Researcher: A histidine sits in a loop just beyond a helix on our target, an N-acetyltransferase from Actinomycetota, and a 65-residue minibinder is modelled against that site.

The target sequence is: MAELQYPMPPLADTVVLLRPWRTEDVPGKLMAFGDPLVQQFAWSRTTAYTEADARDYFVEQETARRAGHALTVAVADPRDEATILGGASLYDVDRETERAGIGYWLAPEARGRGAATHTVRLLAGWAFSALGMKRITLTCGPDNDASQRVAGRCGFVREGVLRSDVVFKGGRRDSVVFSLLPGELR

The starting binder is: MRSEELSEEELREILRLVRESRNSREIKAPSGRYTAIVSDEDIVYIFARPSFGEAAVYRERLDRR

In silico complex, binder last:
Amino acid sequence: MAELQYPMPPLADTVVLLRPWRTEDVPGKLMAFGDPLVQQFAWSRTTAYTEADARDYFVEQETARRAGHALTVAVADPRDEATILGGASLYDVDRETERAGIGYWLAPEARGRGAATHTVRLLAGWAFSALGMKRITLTCGPDNDASQRVAGRCGFVREGVLRSDVVFKGGRRDSVVFSLLPGELR
Amino acid sequence: MRSEELSEEELREILRLVRESRNSREIKAPSGRYTAIVSDEDIVYIFARPSFGEAAVYRERLDRR
């Protein structure tokens, strides 16, 4: 599949800036992944998050982008690009069936500011307009009320629960599935 | 701990598919649970689906002769 190009200029509004990850972001990502909520919802492993994990993630995600599989960005403060508010990805991109998934996580300092909602709007809008996607999905744990509300605010439609969907923290978790079609983004 | 997310049988199967697909950058497992991505340096990364946090669960340098 063709390489996914980063949006140019980077997607941004008054609340968030979505830019490529930089090597300088390792300390910020490492600090954010020490947070209990990030651990609970975004880190599937039982091991502690390390600097090597952050560096490997950047290499892995660039490899996935060049293969056309994913596009992964830092969510940064538009008034200070070095300040990491979270991360987001368009993943499982399939140009043949015109569908992709959206995922995100927020650092503790970024919560309660609309950062997740703005991030999902920007990335979904771009996926529809620039990549021609016909279906975007968002999945989250049934206990992740915040993400379910973000999906609702963006116009996603709840489709149901995938039972025992993912391996997580040495066990398995259900996923609530939301979807968004062109023209439904709010 | 990476082996807990990917069984030896699943690993063997997806690596076999990668080796058979000489020039493909992306190979999806028939089960739908895994995707292998091959870098320009012939390193295979295997991602579990759905992926929380987007970390590869396996990597290996391929011998492409």
């Amino acid at each position: 599949m063709a390489e996914l190009q980063y949006p140019m200029p980077p997607l941004a509004d008054t609340v968030v800036l979505l830019r490529p990850w930089r090597t300088e972001d390792v300390p910020g990502k490492l600090m954010a992944f020490g947070d209990p909520l990030v651990q609970q919802f975004a880190w599937s492993r039982t091991t502690a998050y390390t600097e090597a994990d952050a560096r490997d993630y950047f290499v892995e995600q660039e490899t996935a982008r060049r293969a056309g599989h994913a596009l992964t960005v830092a969510v940064a403060d538009p008034r200070d690009e070095a300040t990491i508010l979270g991360g987001a990805s368009l993943y499982d991109v399939d140009r043949e069936t015109e569908r992709a998934g959206i995922g995100y996580w927020l650092a503790p300092e970024a919560r309660g500011r609309g950062a997740a909602t703005h991030t999902v709007r920007l990335l979904a809008g771009w996926a529809f307009s620039a990549l021609g996607m016909k279906r975007i999905t968002l999945t989250c744990g049934p206990d992740n009320d915040a993400s379910q509300r973000v999906a609702g605010r963006c116009g996603f439609v709840r489709e149901g629960v995938l039972r025992s969907d993912v391996v997580f923290k040495g066990g398995r978790r259900d996923s609530v599935v939301f979807s968004l079609l062109p023209g439904e983004l709010r | 701990m990476r082996s807990e997310e990917l069984s030896e049988e699943e690993l063997r199967e997806i690596l076999r598919l990668v080796r058979e697909s000489r020039n493909s950058r992306e190979i999806k497992a028939p089960s739908g649970r895994y995707t292998a991505i091959v870098s320009d340096e012939d390193i295979v990364y295997i991602f579990a689906r759905p992926s929380f946090g987007e970390a590869a669960v396996y990597r290996e340098r391929l011998d492409r002769r």

Modeller: Every structure and binding outcome here comes from prediction, and none from measurement. Each variant is compared with the parent, meaning the best design so far.

Researcher: What does p.Glu5Gln do, in the binder's N-terminal loop?

Modeller: It ranks about the same, so the parent stays. Glu5 only grazes target Val167, whereas Gln5 packs against it and hydrogen-bonds to its backbone and to target Ser44. Binder Asp40 loses its salt bridge to target Arg66, possibly offsetting those gains.

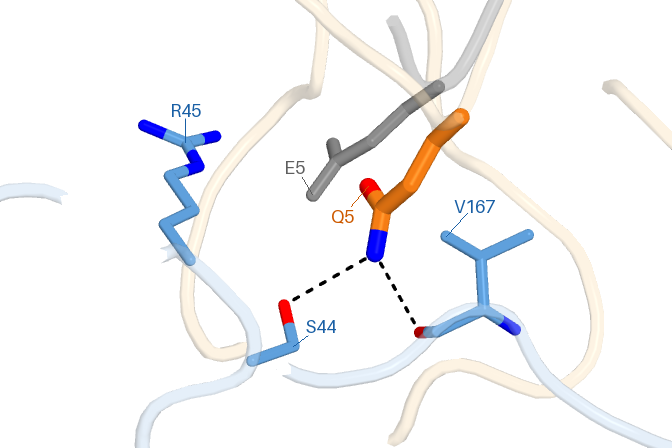
The p.Glu5Gln edit, with the old side chain gray, the new one orange, and target Ser44, Arg45 and Val167 blue. These views use one predicted model apiece and draw its polar contacts as dashes; the description keeps to bonds found in a majority of the models.

Researcher: And p.Phe52Glu, in a later loop?

Modeller: It is computed to be neutral. Phe52 has no consistent partner in this parent, while glutamate meets target Tyr91 and hydrogen-bonds to target Thr139. The cost of stripping water from a carboxylate may cancel the benefit.

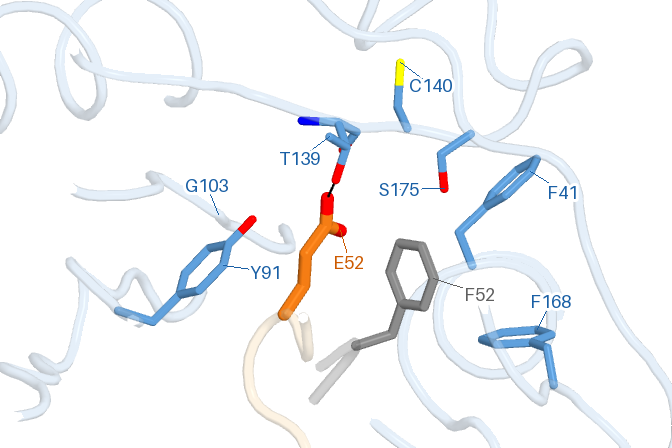
The p.Phe52Glu edit near target Tyr91, Gly103 and Thr139.

Researcher: What about p.Phe47Tyr, on the third strand?

Modeller: It ranks worse. Phe47 lies against target Glu60, and with tyrosine the binder cannot be placed confidently. The added hydroxyl may lack room or a partner.

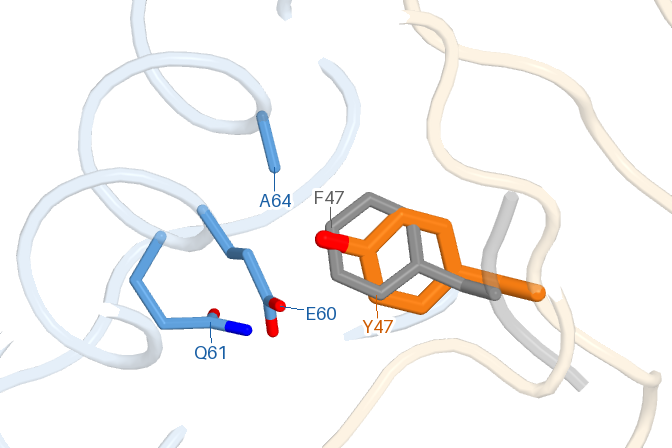
The p.Phe47Tyr edit beside target Glu60, Gln61 and Ala64.

Researcher: On the same strand, p.Tyr45Lys?

Modeller: That is expected to hurt. Tyr45 covers Glu60 and Thr63 on the target helix, while the variant has no reliable pose. Lysine might seem suited to the nearby acid, but a flexible chain probably cannot replace the ring's broad packing surface.

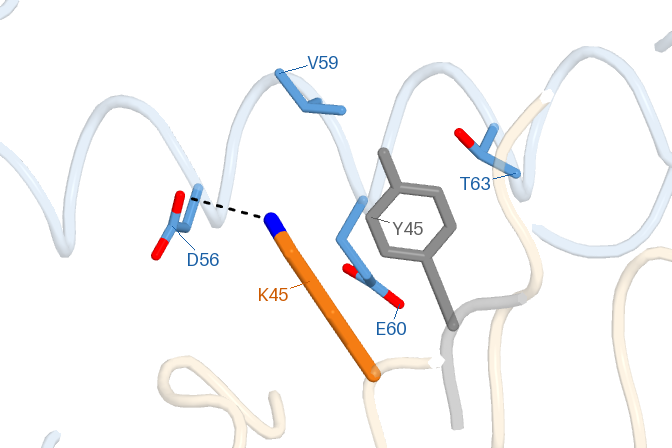
The p.Tyr45Lys edit with target Asp56, Val59, Glu60 and Thr63.

Researcher: How does p.Glu5Asp fare?

Modeller: It ranks level with the parent. The shorter acid turns a glancing touch on target Val167 into packing and forms a salt bridge with target Arg172, while binder Phe52 gains target Ser89. As with glutamine, extra contacts here bring no evident advantage.

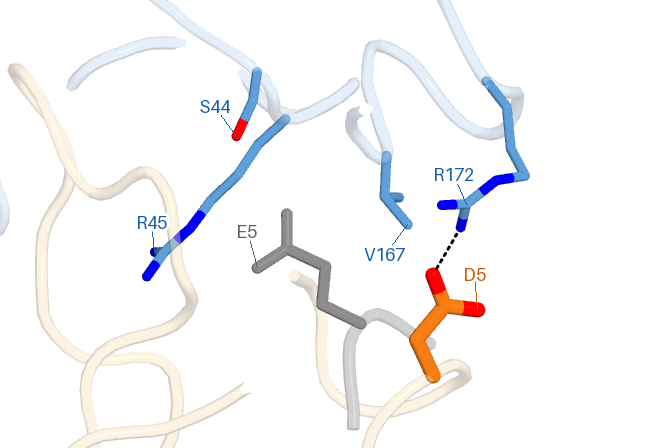
The p.Glu5Asp edit near target Val167 and Arg172.

Researcher: And p.Arg2His, near the start of the chain?

Modeller: No change in affinity is expected. Neither side chain holds a steady contact with the target from this loop.

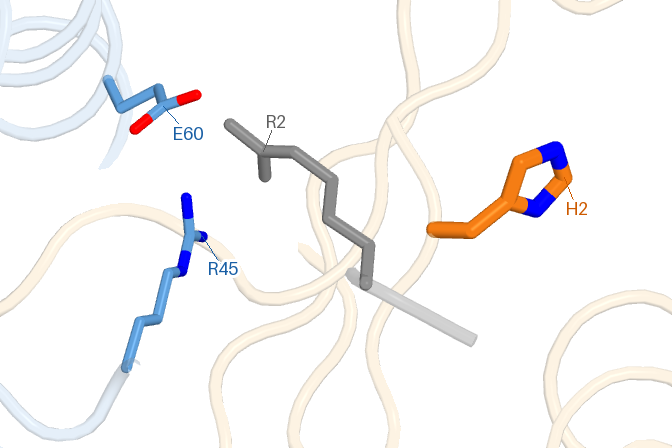
The p.Arg2His edit with target Arg45 and Glu60.

Researcher: What happens with p.Ile37Arg, on the second strand?

Modeller: It is computed to be unfavorable. Ile37 nestles among target Thr63, Ala67 and His69, and arginine leaves the binder's placement uncertain. A long, charged side chain probably fits poorly in that small, partly nonpolar patch.

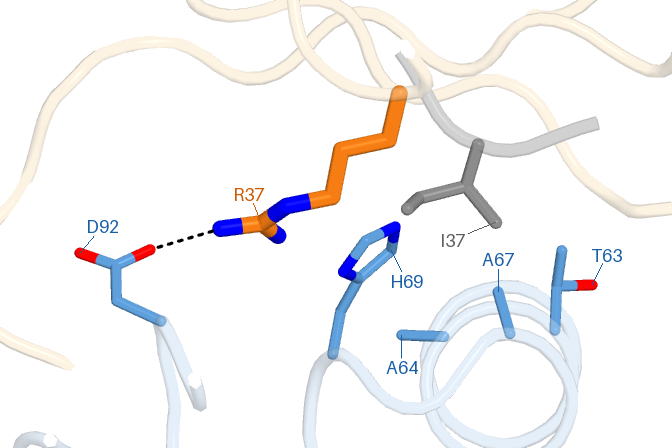
The p.Ile37Arg edit among target Thr63, Ala64, Ala67 and His69.

Researcher: And nearby, p.Thr35Gln?

Modeller: It ranks lower. Thr35 rests against target His69, but the variant yields no trustworthy arrangement. Threonine's short, branched shape favors strands, so glutamine may cost both local structure and fit.

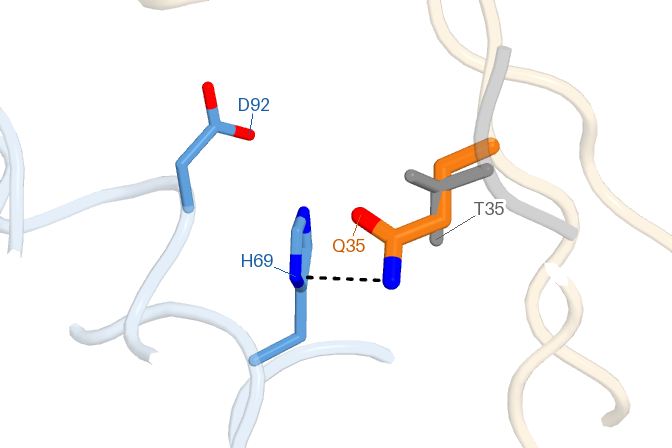
The p.Thr35Gln edit beside target His69 and Asp92.

Researcher: What does p.Arg2Lys do?

Modeller: The ranking is essentially unchanged. Lysine, like arginine and histidine, finds no lasting partner on the target.

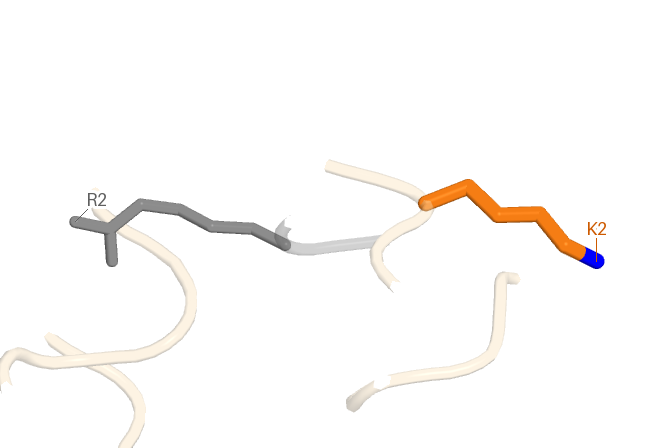
The p.Arg2Lys edit, with the old binder laid onto the new pose and no target residue close enough to draw.

Researcher: What about p.Arg25Leu, in the loop before the first strand?

Modeller: It is expected to reduce affinity. Arg25 leans on target Ala67 and sits near the like charge of target Arg66. Leucine would remove that repulsion, yet no dependable pose emerges. The contacts do not readily explain this.

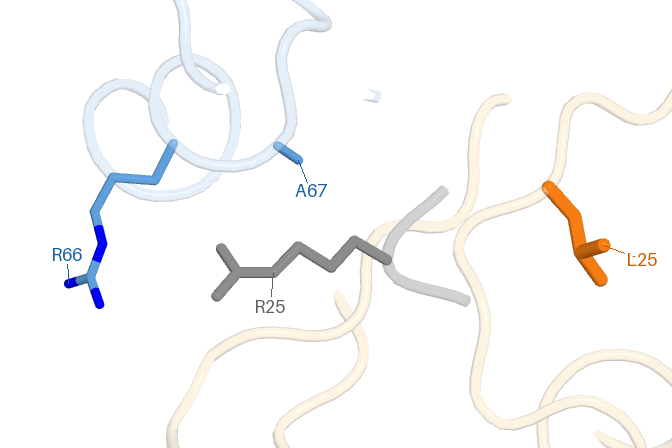
The p.Arg25Leu variant laid onto the earlier design's pose, near target Arg66 and Ala67.

Researcher: And p.Pro50Gly, in the loop after the third strand?

Modeller: It ranks better and becomes the parent. Proline's packing against target Val166 gives way to a backbone hydrogen bond from Gly50 to target Asp92. Binder Glu54 also gains target Trp43, though the salt bridge from binder Asp40 to target Arg66 goes. Glycine has the backbone NH that proline lacks, and its flexibility may let the loop settle.

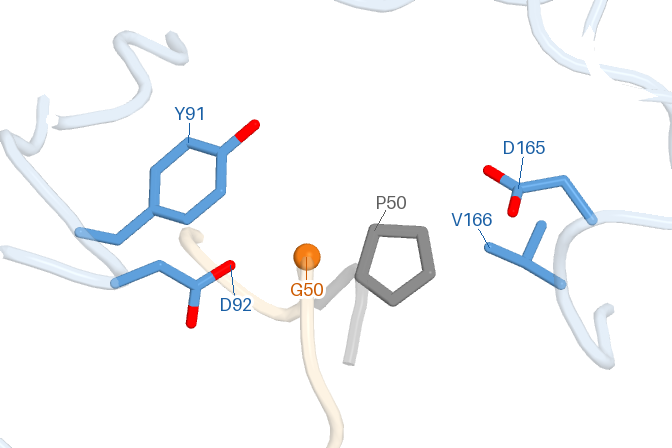
The p.Pro50Gly edit near target Asp92 and Val166.

Researcher: With Gly50 in place, how does p.Arg59His fare on the fourth strand?

Modeller: It ranks about the same and is not kept. Arg59 forms a salt bridge with target Asp56, whereas histidine merely brushes target Glu60. That bridge appears dispensable.

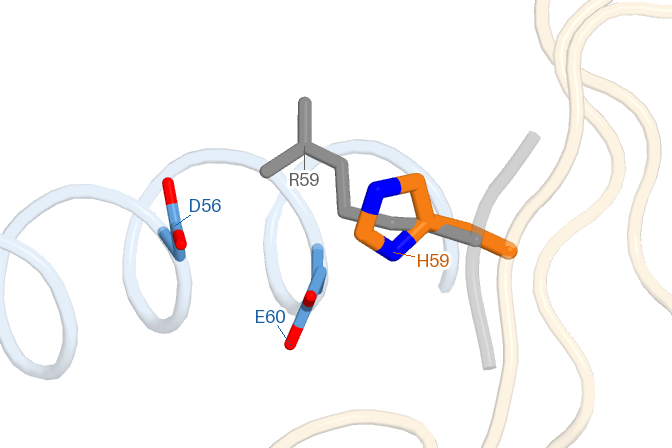
The p.Arg59His edit with target Asp56 and Glu60.

Researcher: And p.Ala55Glu, in the preceding loop?

Modeller: It is expected neither to help nor to hurt. Alanine lightly touches target Arg45, Tyr57 and Glu60. Glutamate packs against target Trp43, Asp53 and Tyr57, but brings its charge near Asp53 and Glu60, so repulsion may cancel the packing. Binder Glu54 also loses target Trp43, while binder Arg59 gains packing on target Asp56.

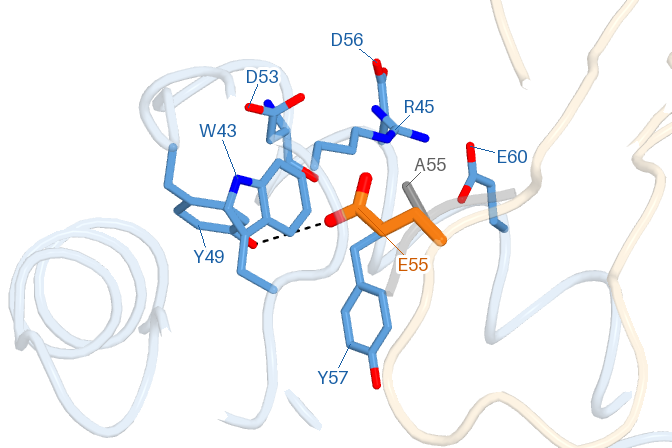
The p.Ala55Glu edit among target Trp43, Asp53, Tyr57 and Glu60.

Researcher: What about p.Ser39Tyr, on the second strand?

Modeller: It ranks far worse. Ser39 just reaches target Thr63, and with tyrosine no convincing complex is predicted. There may be no room for a ring so near the target helix.

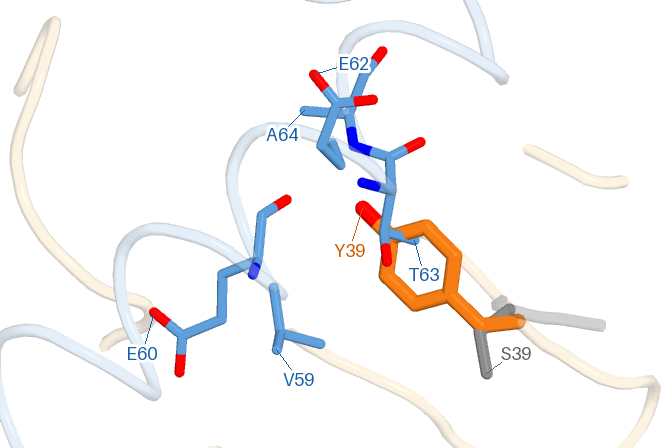
The p.Ser39Tyr variant laid onto the earlier design's pose, by target Val59, Glu60 and Thr63.

Researcher: And p.Ile37Val?

Modeller: It ranks far higher and is carried forward with Gly50. Valine keeps isoleucine's contacts with target Thr63, Ala67 and His69 and adds Ala64. Binder Phe47 now reaches target His69, and binder Glu54 gains a salt bridge to target Lys29 and a hydrogen bond to target Tyr57. Trimming one carbon while keeping a branched, nonpolar shape plausibly lets the sheet sit closer.

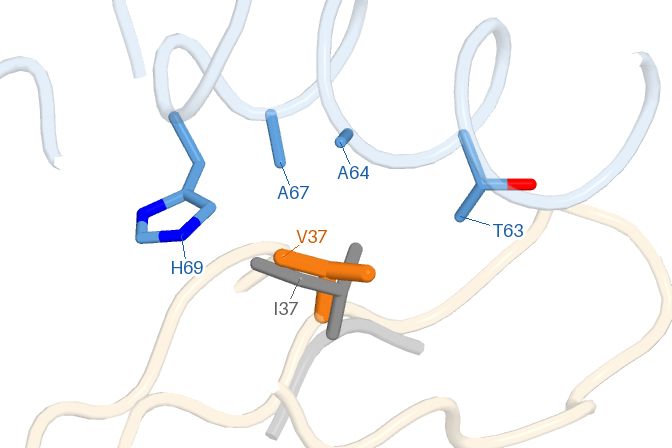
The p.Ile37Val edit among target Thr63, Ala64, Ala67 and His69.

Researcher: What does p.Glu26Lys do, on the first strand?

Modeller: It is computed to be neutral, so the parent stands. Glu26 hydrogen-bonds to target His69, while lysine lies against that ring and bonds to the backbone of target Gly68 and Val93. Binder Glu54 loses its hydrogen bond to target Tyr57, and binder Ala55 loses target Trp43. Either charge seems acceptable here.

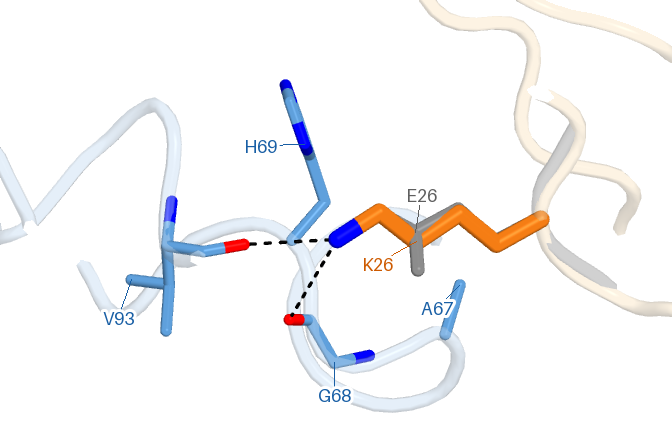
The p.Glu26Lys edit beside target Gly68, His69 and Val93.

Researcher: How about p.Phe47Trp?

Modeller: It is expected to hurt greatly. Tryptophan meets the same target residues as phenylalanine: Glu60, Ala64 and His69. But binder Val37 loses target Ala64, and binder Glu54 loses hydrogen bonds to target Tyr57 and Trp105, although binder Arg49 gains packing on target Asp92. Together with the tyrosine result, this suggests that extra bulk disturbs the surrounding fit.

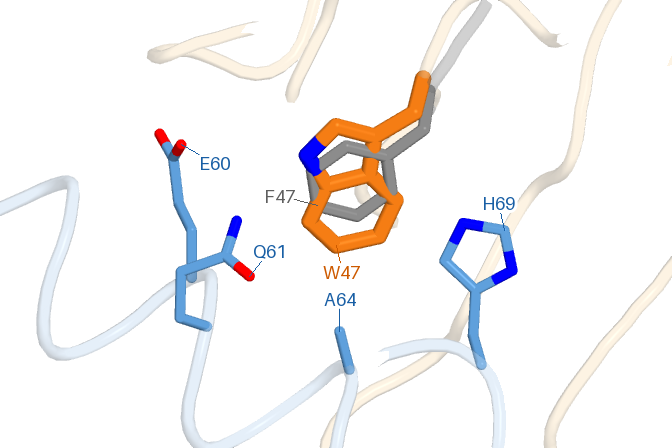
The p.Phe47Trp edit against target Glu60, Ala64 and His69.

Researcher: And p.Glu26Asp?

Modeller: It ranks lower. Aspartate drops the hydrogen bond to target His69 and finds no stable replacement. Binder Arg25, Lys28 and Val37 lose target Ala67, Asp94 and His69 respectively, and new contacts from binder Arg49, Ser51 and Phe52 do not compensate. Since lysine is tolerated, reach probably matters more than charge.

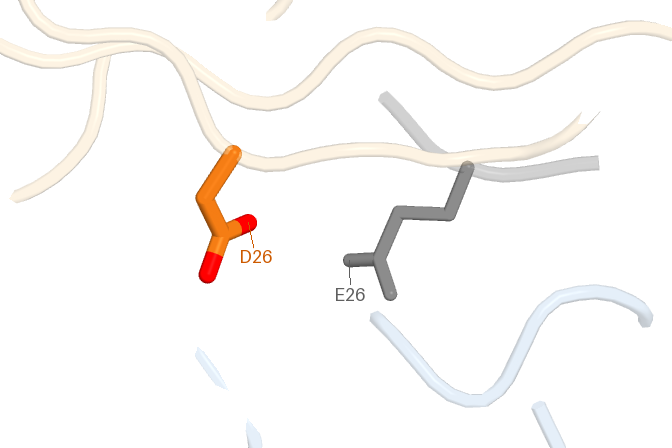
The p.Glu26Asp edit, with the old binder laid onto the new pose and no target residue near enough to show.

Researcher: Which design is best overall?

Modeller: The one carrying p.Pro50Gly and p.Ile37Val, which ranks far better than the start and has a confidently predicted interface.

Its sequence is: MRSEELSEEELREILRLVRESRNSREIKAPSGRYTAVVSDEDIVYIFARGSFGEAAVYRERLDRR

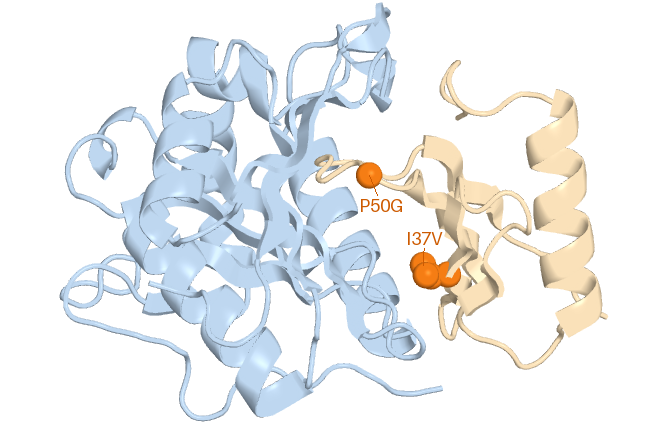
The whole final complex, with the target pale blue, the binder pale orange, and the side chains changed by p.Ile37Val and p.Pro50Gly as orange spheres.

Researcher: So what does this target want from a binder?

Modeller: The predictions favor a close fit against target His69 and the helix face from Glu60 to Ala67. On the binder, that means compact Val37 and Thr35, small Ser39, aromatic Tyr45, and nothing larger than phenylalanine at position 47. They also favor keeping Arg25, and a side chain at position 26 long enough to reach the histidine.

In the binder's loop, Gly50 is preferred to proline and offers its backbone to target Asp92. Binder Phe52 ends up against target Ser89, Tyr91 and Gly103 through Trp105, while binder Glu54 engages target Lys29, Tyr57 and Trp105, though no variant isolates the worth of those final contacts.

The edits at binder positions 2, 5, 55 and 59 make little difference, even when they add contacts. What the predictions chiefly advise avoiding is added bulk or a long, charged side chain where the binder's second and third strands meet the target helix.